Q: What is the starting design, and how does it sit on its target?

A: It is a nanobody against a GTP-binding protein from Paraburkholderia. All structures and binding effects here come from computation, not measurement.

Q: Take these sequences, with the nanobody numbered sequentially rather than by an antibody scheme.

Target: MRASSKLLMGGATASRVAHPDIDSFCLTYSQALPMQAFETALTVLLGYHGERIPRVKGIGNFIGESRPVVFHGVQQLLHEPLRLEAWPDDDHTTRLVFIVQGLARSVIEETITHFLREAGVEATASC

Starting binder: DVQLQASGGGSVQAGGSLRLSCVASQNIDSFMFMGWYRQVPGSQRERVALIFRGGTEYAGSVEGRFTISRDNAKNSIYLQMNNLKPEDSAVYYCRAFPDSSYWGQGTQVTVSS

The predicted pose of the binder on its target:
């Protein structure tokens, strides 16, 4: 939910407090990723910054998995990944959309990069 | 720079226990996560245990035997190592993210059969 109003709208009821800037951005990765390292990164991000990451959604291309894997995080909880039967098209990039509140994109990128590097993968997000 | 000092290593017979400590030079609440790593000289380091707000994770080889914990008042994390095996012999390091660029001083663990 995007909050940018003059009234007390969105999920916040405190008057003088407009909701902090809610932003959305996407991260994409062109190469297949190590799934366990990626899940760890999301789990750590949501555990530490969960109040500032109300939502994340994405579809992932993972090493050793031919099917796309859907991730969905709400607040501090990463839901069980779901495997789809097939890719919807020829674009097999990993794509994530984050909705954040007062959190820099670089924090999320650096955390993900850290865990990928530990798993032996040098991958940089685009977008 | 964050300074991390690991201690508590030593020699123990297989099946024994040790408890490692790691003291940080600053408030550990500022770290997104902290962890224990180990390395046999001349080889790759491996992550053994990870602690963060929301949970812990363990390498499969130590799950059920090792427990990571933290004490914010002492700016410390710990690794309780039970049922030790010779393959657990290594230098153990602690690290914090994002601000640990150095591995710091490790603590040697030696498990004899």
């Amino acid at each position: 939910m995007r909050a940018s109003s003059k009234l007390l709208m969105g999920g916040a009821t405190a008057s003088r407090v407009a909701h902090p800037d809610i932003d959305s951005f996407c991260l994409t990765y062109s190469q297949a990723l190590p799934m366990q390292a990626f899940e760890t990164a999301l789990t750590v991000l949501l555990g530490y910054h969960g109040e500032r990451i109300p939502r994340v959604k994405g579809i992932g291309n993972f090493i050793g998995e031919s099917r796309p894997v859907v991730f969905h995080g709400v607040q501090q909880l990463l839901h069980e990944p779901l495997r789809l039967e097939a890719w919807p098209d020829d674009d097999h990039t990993t794509r994530l959309v984050f909705i954040v509140q007062g959190l820099a994109r670089s924090v999320i990128e650096e955390t993900i990069t850290h865990f990928l590097r530990e798993a032996g993968v040098e991958a940089t997000a685009s977008c | 720079d964050v300074q991390l000092q690991a201690s508590g290593g030593g020699s123990v017979q297989a099946g024994g226990s040790l408890r490692l400590s790691c003291v940080a030079s600053q408030n550990i609440d500022s770290f997104m996560f902290m962890g224990w790593y180990r390395q046999v000289p001349g080889s790759q380091r491996e992550r053994v245990a990870l602690i963060f707000r929301g949970g812990t994770e363990y390498a499969g080889s130590v799950e059920g035997r090792f427990t990571i914990s933290r004490d914010n008042a002492k700016n410390s994390i710990y690794l309780q190592m039970n049922n030790l095996k010779p393959e657990d012999s290594a230098v153990y390091y602690c690290r914090a993210f994002p601000d640990s660029s150095y591995w710091g001083q490790g603590t040697q663990v030696t498990v004899s059969s």

Which residues meet?

A: The binder covers a helical surface. Its Met32, Phe33, Leu50, Phe52 and Phe97 lie against a patch that includes target Val44, Tyr48, Thr111, His114 and Phe115. Binder Asp29 and Arg53 hydrogen-bond to target Tyr48, and binder Glu57 to target Thr40. From the framework, Tyr37 and Arg47 engage target Glu118.

Q: Is M32L predicted to strengthen or weaken the complex?

A: Weaken it. In CDR1, methionine reaches target Val44, Tyr48 and Thr111. Leucine keeps Tyr48 and adds His49 but loses the other two, perhaps because its shorter, branched chain cannot span the helices.

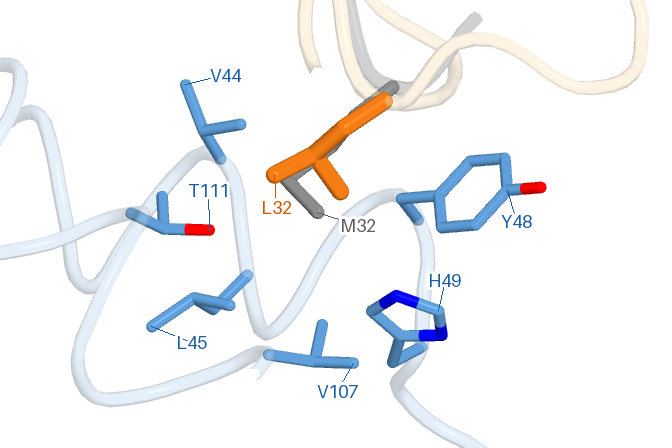
M32L near target Val44, Tyr48, His49 and Thr111, with the old side chain gray, the new one orange and target residues blue. Throughout, dashed lines are the polar contacts of just the one model drawn; some don't hold up in repeat predictions, and the text doesn't count them.

Q: If the binder carried F52L, would binding get stronger?

A: No, it is predicted to weaken greatly. The CDR2 phenylalanine rests on target Thr43 and Val44, while the mutant cannot be placed reliably. A flat ring may cover this surface better than leucine can.

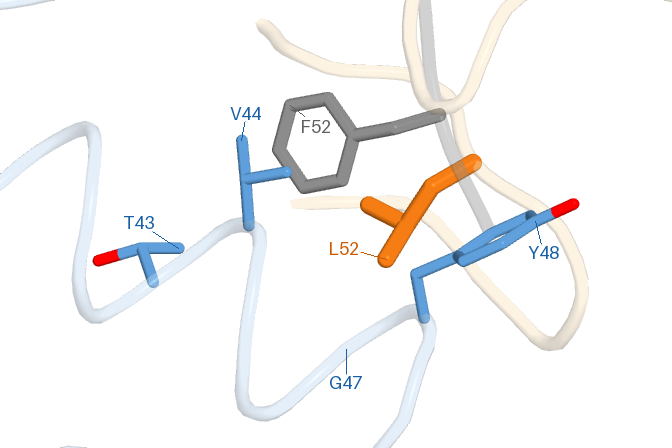
F52L beside target Thr43, Val44, Gly47 and Tyr48.

Q: Does R53W improve, impair or maintain binding?

A: It likely impairs it severely. Arg53 in CDR2 lies along target Tyr48 and hydrogen-bonds to its backbone. Tryptophan leaves the binding arrangement uncertain, possibly because its rigid bulk cannot reproduce that reach.

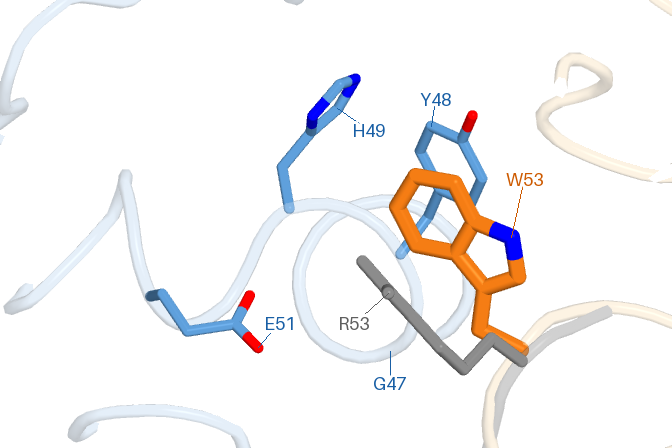
R53W laid onto the earlier design's pose, near target Gly47, Tyr48, His49 and Glu51.

Q: Relative to the current lead, would R95K be expected to raise or lower binding?

A: Raise it, most likely. Arginine at this CDR3 position has no lasting contact, and lysine only grazes target His114. The slimmer cation may fit more easily, though so faint a contact hardly explains the gain. This mutant becomes the current lead.

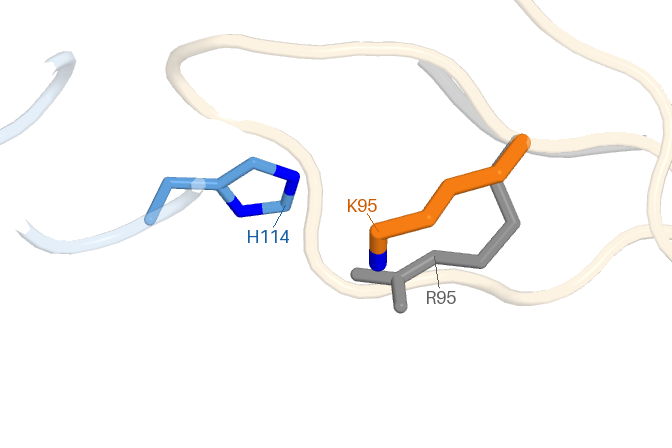
R95K beside target His114.

Q: Is L50H harmful or helpful?

A: Harmful, the prediction suggests. The CDR2 leucine sits against target Phe115. Histidine keeps that contact, touches Glu118 and hydrogen-bonds to His114. Among other shifts, however, binder Asp29 loses its bond to target Tyr48, binder Arg47 leaves Phe115, and binder Phe52 leaves Thr43. A polar ring here seems to unsettle the surrounding fit.

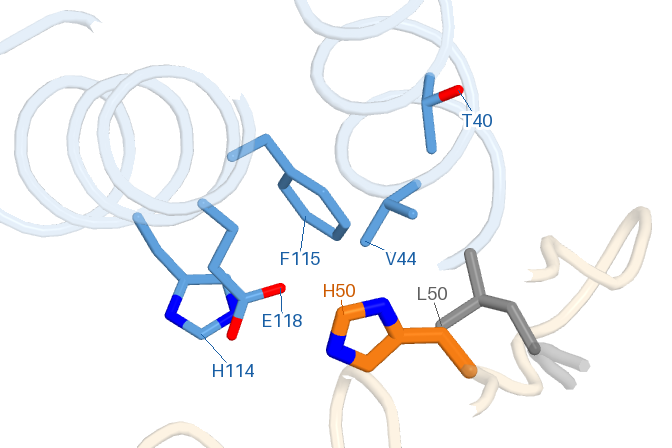
L50H among target Thr40, Val44, His114, Phe115 and Glu118.

Q: How does R53E affect the thermodynamic favourability of binding?

A: It goes down in the prediction. Glutamate lies against target Gly47 and Tyr48, but arginine's hydrogen bond to the Tyr48 backbone is gone. A carboxylate cannot donate to a carbonyl, which plausibly accounts for the loss.

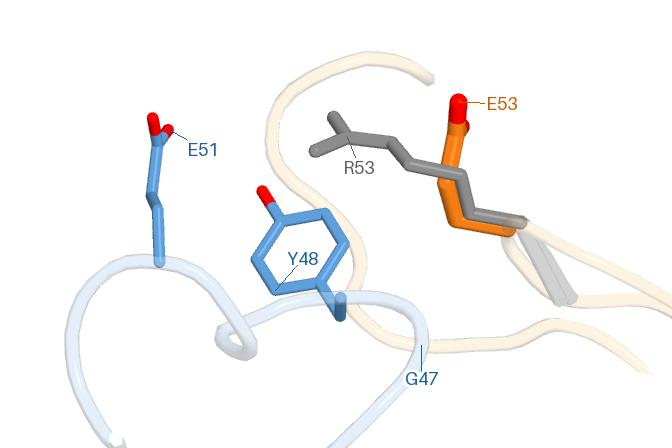
R53E near target Gly47, Tyr48 and Glu51.

Q: Does F97Y strengthen or weaken the complex?

A: It is predicted to strengthen it. In CDR3, phenylalanine touches target Thr111 and His114, while tyrosine keeps only His114. The hydroxyl may suit a partly exposed position, but the contacts do not account for the improvement. Tyr97 joins Lys95 in the current lead.

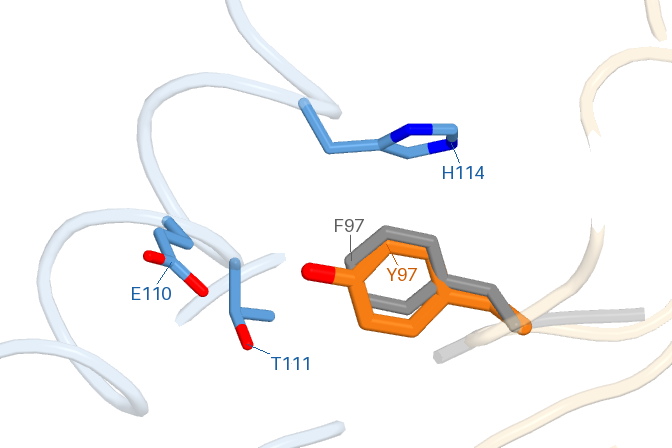
F97Y near target Glu110, Thr111 and His114.

Q: Would binding get stronger with F52Y?

A: No, it is expected to weaken instead. Either ring meets target Thr43 and Val44. Nearby, binder Arg53 gains target Gly47 and binder Met32 loses target Leu45. The hydroxyl finds no hydrogen-bond partner on the target, so accommodating it may carry a cost.

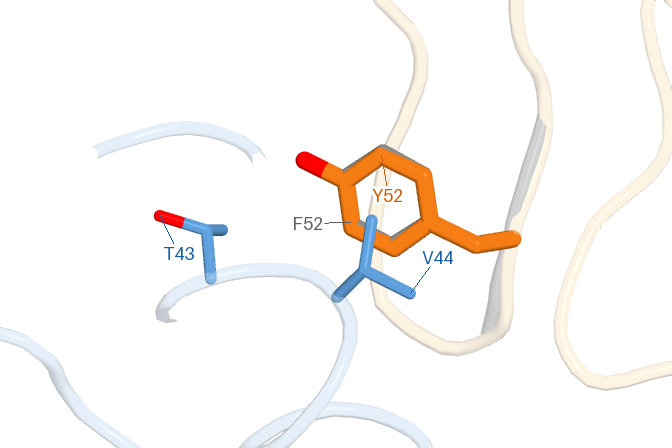
F52Y beside target Thr43 and Val44.

Q: Would you estimate that F33W improves, impairs or maintains binding?

A: It likely impairs it. Both rings reach from CDR1 to target Val44, His114 and Phe115, but with tryptophan, binder Met32 loses target Leu45. The extra bulk brings no new partner and may nudge its neighbour aside.

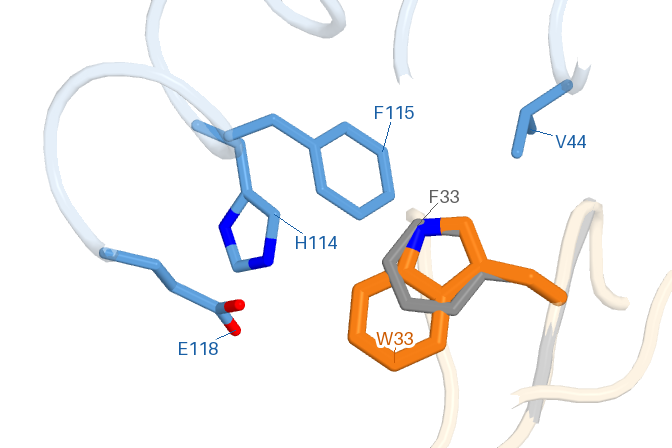
F33W among target Val44, His114, Phe115 and Glu118.

Q: Would E57A be expected to raise or lower binding?

A: Lower it, most likely by a lot. The CDR2 glutamate rests against target Thr40 and hydrogen-bonds to it. Alanine holds on to nothing, and is probably too short to support this edge of the interface.

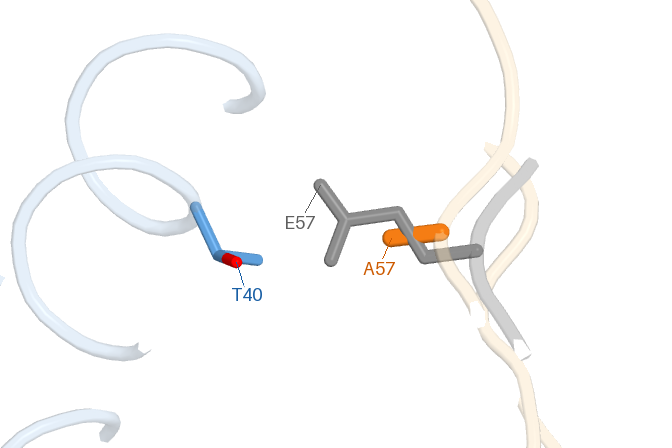
E57A beside target Thr40.

Q: Is R53P+K95R harmful or helpful?

A: Very harmful, by prediction. In the current lead, Arg53 bonds to the backbone of target Gly47 and Tyr48, and Lys95 brushes target His114. The mutant has no dependable placement. Proline cannot donate hydrogen bonds and may distort CDR2, while K95R undoes an earlier gain, so both could contribute.

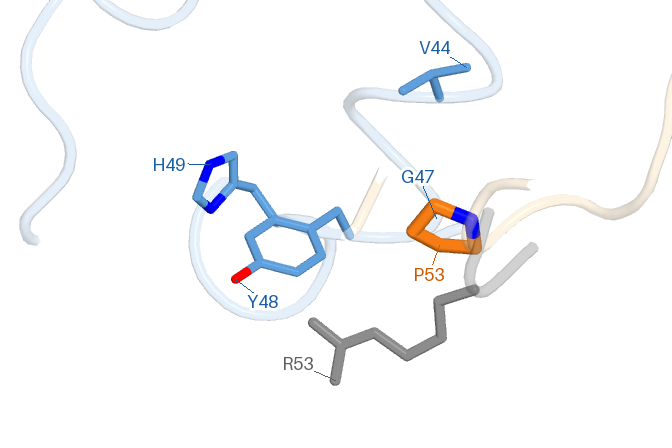
R53P laid onto the earlier design's pose, near target Val44, Gly47, Tyr48 and His49.

Q: What does E57T+D99G do to the favourability of binding?

A: The computed favourability goes up. Threonine gives up glutamate's bond to target Thr40 and settles against Thr43, while CDR3 position 99 stays out of contact. Binder Lys95 now hydrogen-bonds to target His114 and forms a salt bridge with Glu118, and binder Phe52 gains target Gly47.

In exchange, binder Ser30, Met32 and Phe33 lose contacts with target Tyr48, Leu45 and Val44, respectively. Removing acidic side chains may help near Glu118, but neither mutation can be credited alone. Both enter the current lead.

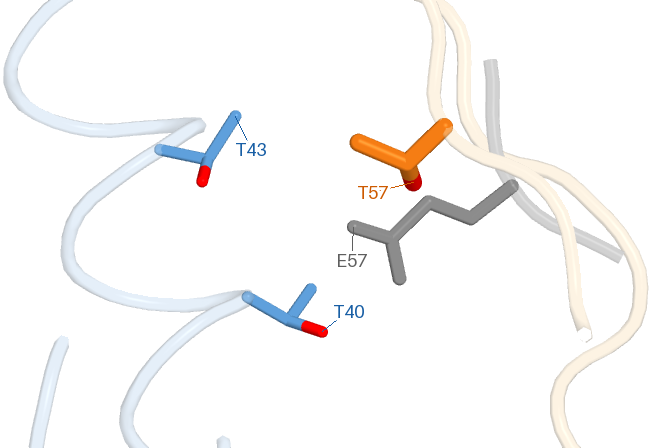
E57T near target Thr40 and Thr43.

Q: Does F52W strengthen or weaken the complex?

A: It weakens it sharply in the prediction. Tryptophan retains phenylalanine's contacts with target Thr43, Val44 and Gly47, yet binder Phe33 loses target His114 and binder Arg53 no longer lies against Tyr48. The larger ring may prop the surfaces apart.

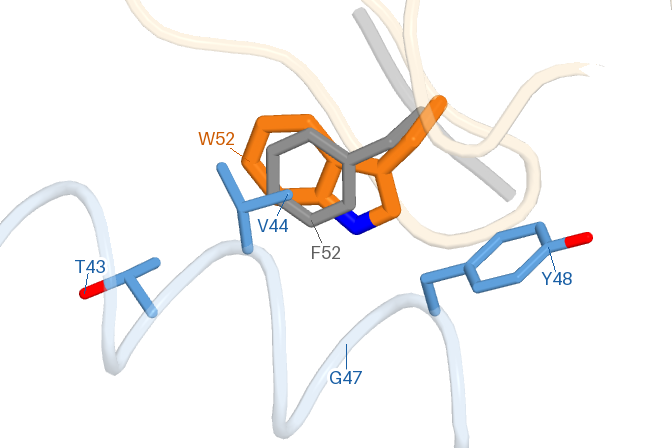
F52W beside target Thr43, Val44, Gly47 and Tyr48.

Q: If the binder carried D29S+G54N, would binding get stronger?

A: No, it would probably weaken. By now CDR1 position 29 has no persistent contact as either residue. In CDR2, Gly54 only skims target Gly47 and Tyr48, whereas asparagine hydrogen-bonds to Gln76 and the Gly47 backbone. Binder Ser30 also regains its bond to target Tyr48. These added contacts leave the decline unexplained.

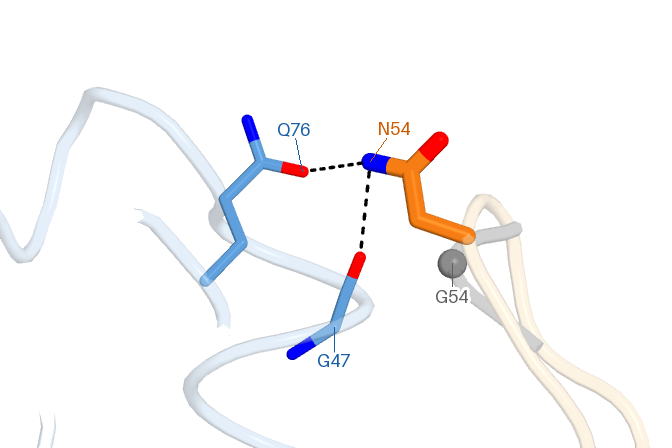
G54N, from the double mutant, near target Gly47 and Gln76.

Q: Does G54N alone improve, impair or maintain binding?

A: It likely maintains it. Asparagine again bonds to target Gly47 and Gln76, and binder Ser30 to target Tyr48. The new bonds may merely repay the cost of displacing water. This suggests that D29S, alone or in combination, causes the previous decline. The current lead keeps Gly54.

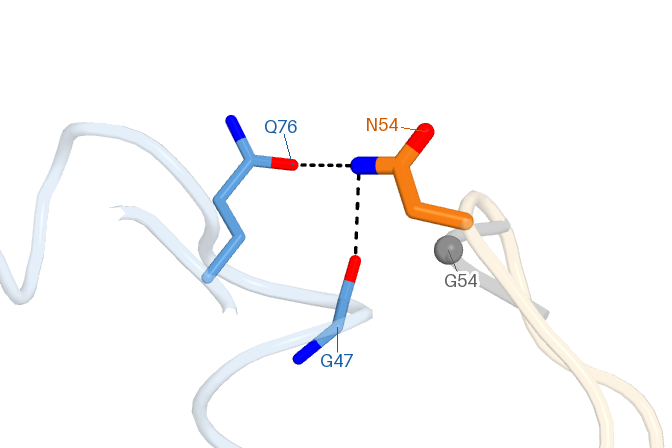
G54N near target Gly47 and Gln76.

Q: Against the current lead, should R53M+T57A raise or lower binding?

A: Lower it substantially, most likely. Methionine lacks arginine's bond to the target Tyr48 backbone and only grazes Gly47 and Tyr48. Alanine loses threonine's contact with target Thr43, and binder Phe52 slips off Gly47. CDR2 seems to lose support on both sides, though the blame cannot be apportioned.

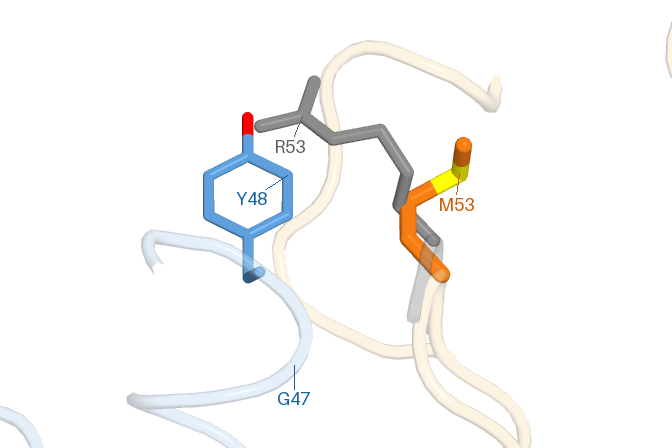
R53M near target Gly47 and Tyr48.

Q: Is F31R+G54D harmful or helpful?

A: Apparently very harmful, as modelled. Phe31 in CDR1 lightly touches target Tyr48, and Gly54 skims Gly47 and Tyr48. With both charged, no trustworthy arrangement emerges. Lost loop support or an acid near backbone carbonyls could be responsible, but neither mutation is isolated.

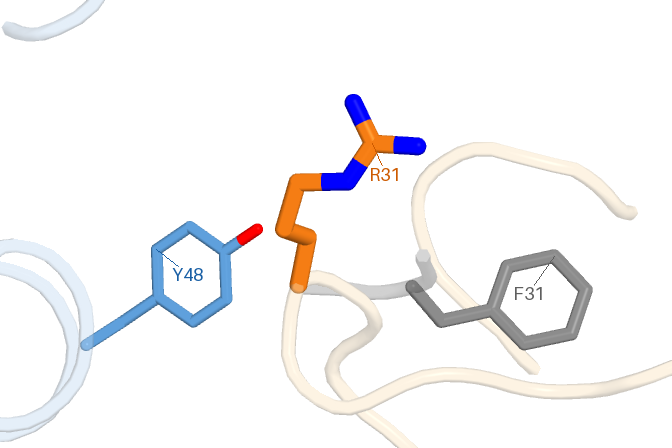
F31R laid onto the earlier design's pose, near target Tyr48.

Q: How is the favourability of binding affected by S100T?

A: It is essentially unaffected in the prediction. Neither serine nor threonine at this CDR3 position engages the target, so the extra methyl presumably has little to act on. Ser100 stays.

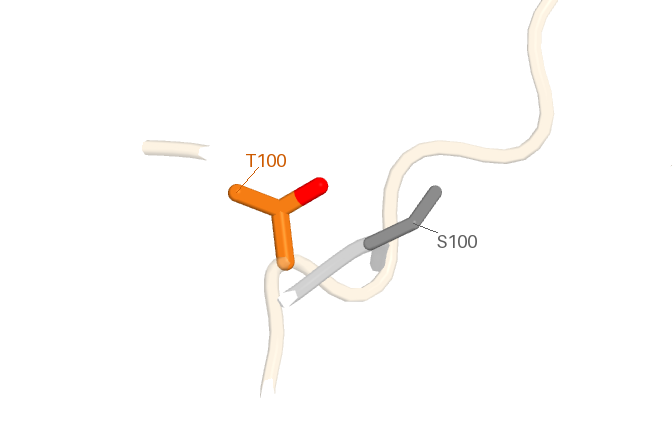
S100T, with no target residue close enough to be drawn.

Q: Does S30K strengthen or weaken the complex?

A: Neither, by prediction. Serine and lysine alike make only glancing contact from CDR1 with target Tyr48, and the new charge probably faces solvent. The current lead is unchanged.

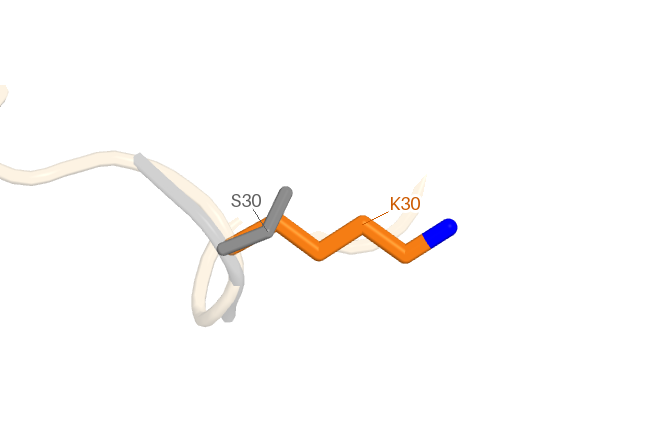
S30K, with no target residue close enough to be drawn.

Q: Which design comes out best overall?

A: The one carrying E57T+R95K+F97Y+D99G. Its interface is confidently modelled, and its predicted binding is far better than that of the starting design.

Final binder: DVQLQASGGGSVQAGGSLRLSCVASQNIDSFMFMGWYRQVPGSQRERVALIFRGGTTYAGSVEGRFTISRDNAKNSIYLQMNNLKPEDSAVYYCKAYPGSSYWGQGTQVTVSS

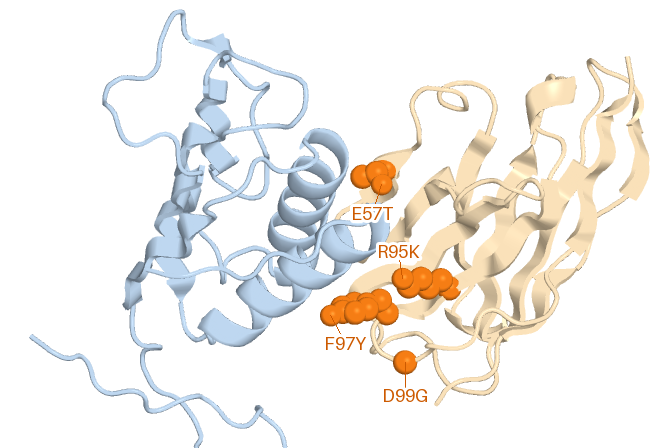
The final complex, with the target pale blue, the binder pale orange and the side chains that differ from the start as orange spheres.

Q: What does this target want from a binder?

A: The predictions favor a closely fitted nonpolar centre. Binder Met32 spans target Val44, Tyr48 and Thr111, Phe33 meets His114 and Phe115, and Leu50 rests on Phe115. Position 52 is especially demanding: phenylalanine over target Thr43, Val44 and Gly47 beats leucine, tyrosine and tryptophan.

Around that centre, they favor a long hydrogen-bond donor, Arg53, for the target Tyr48 backbone, and a side chain at 57 that reaches the helix, such as threonine alongside Gly99. Target His114 and Glu118 suit binder Lys95, with Tyr97 against the histidine and framework Tyr37 and Arg47 holding the glutamate. Arg47 also bonds to target Thr40 in the final design.

The predictions argue against extra bulk at binder positions 33 and 52, leucine at 32, histidine at 50, replacing Arg53, and alanine at 57. Positions 30 and 100 tolerate the changes tried, and added hydrogen bonds, as with Asn54, need not improve predicted binding.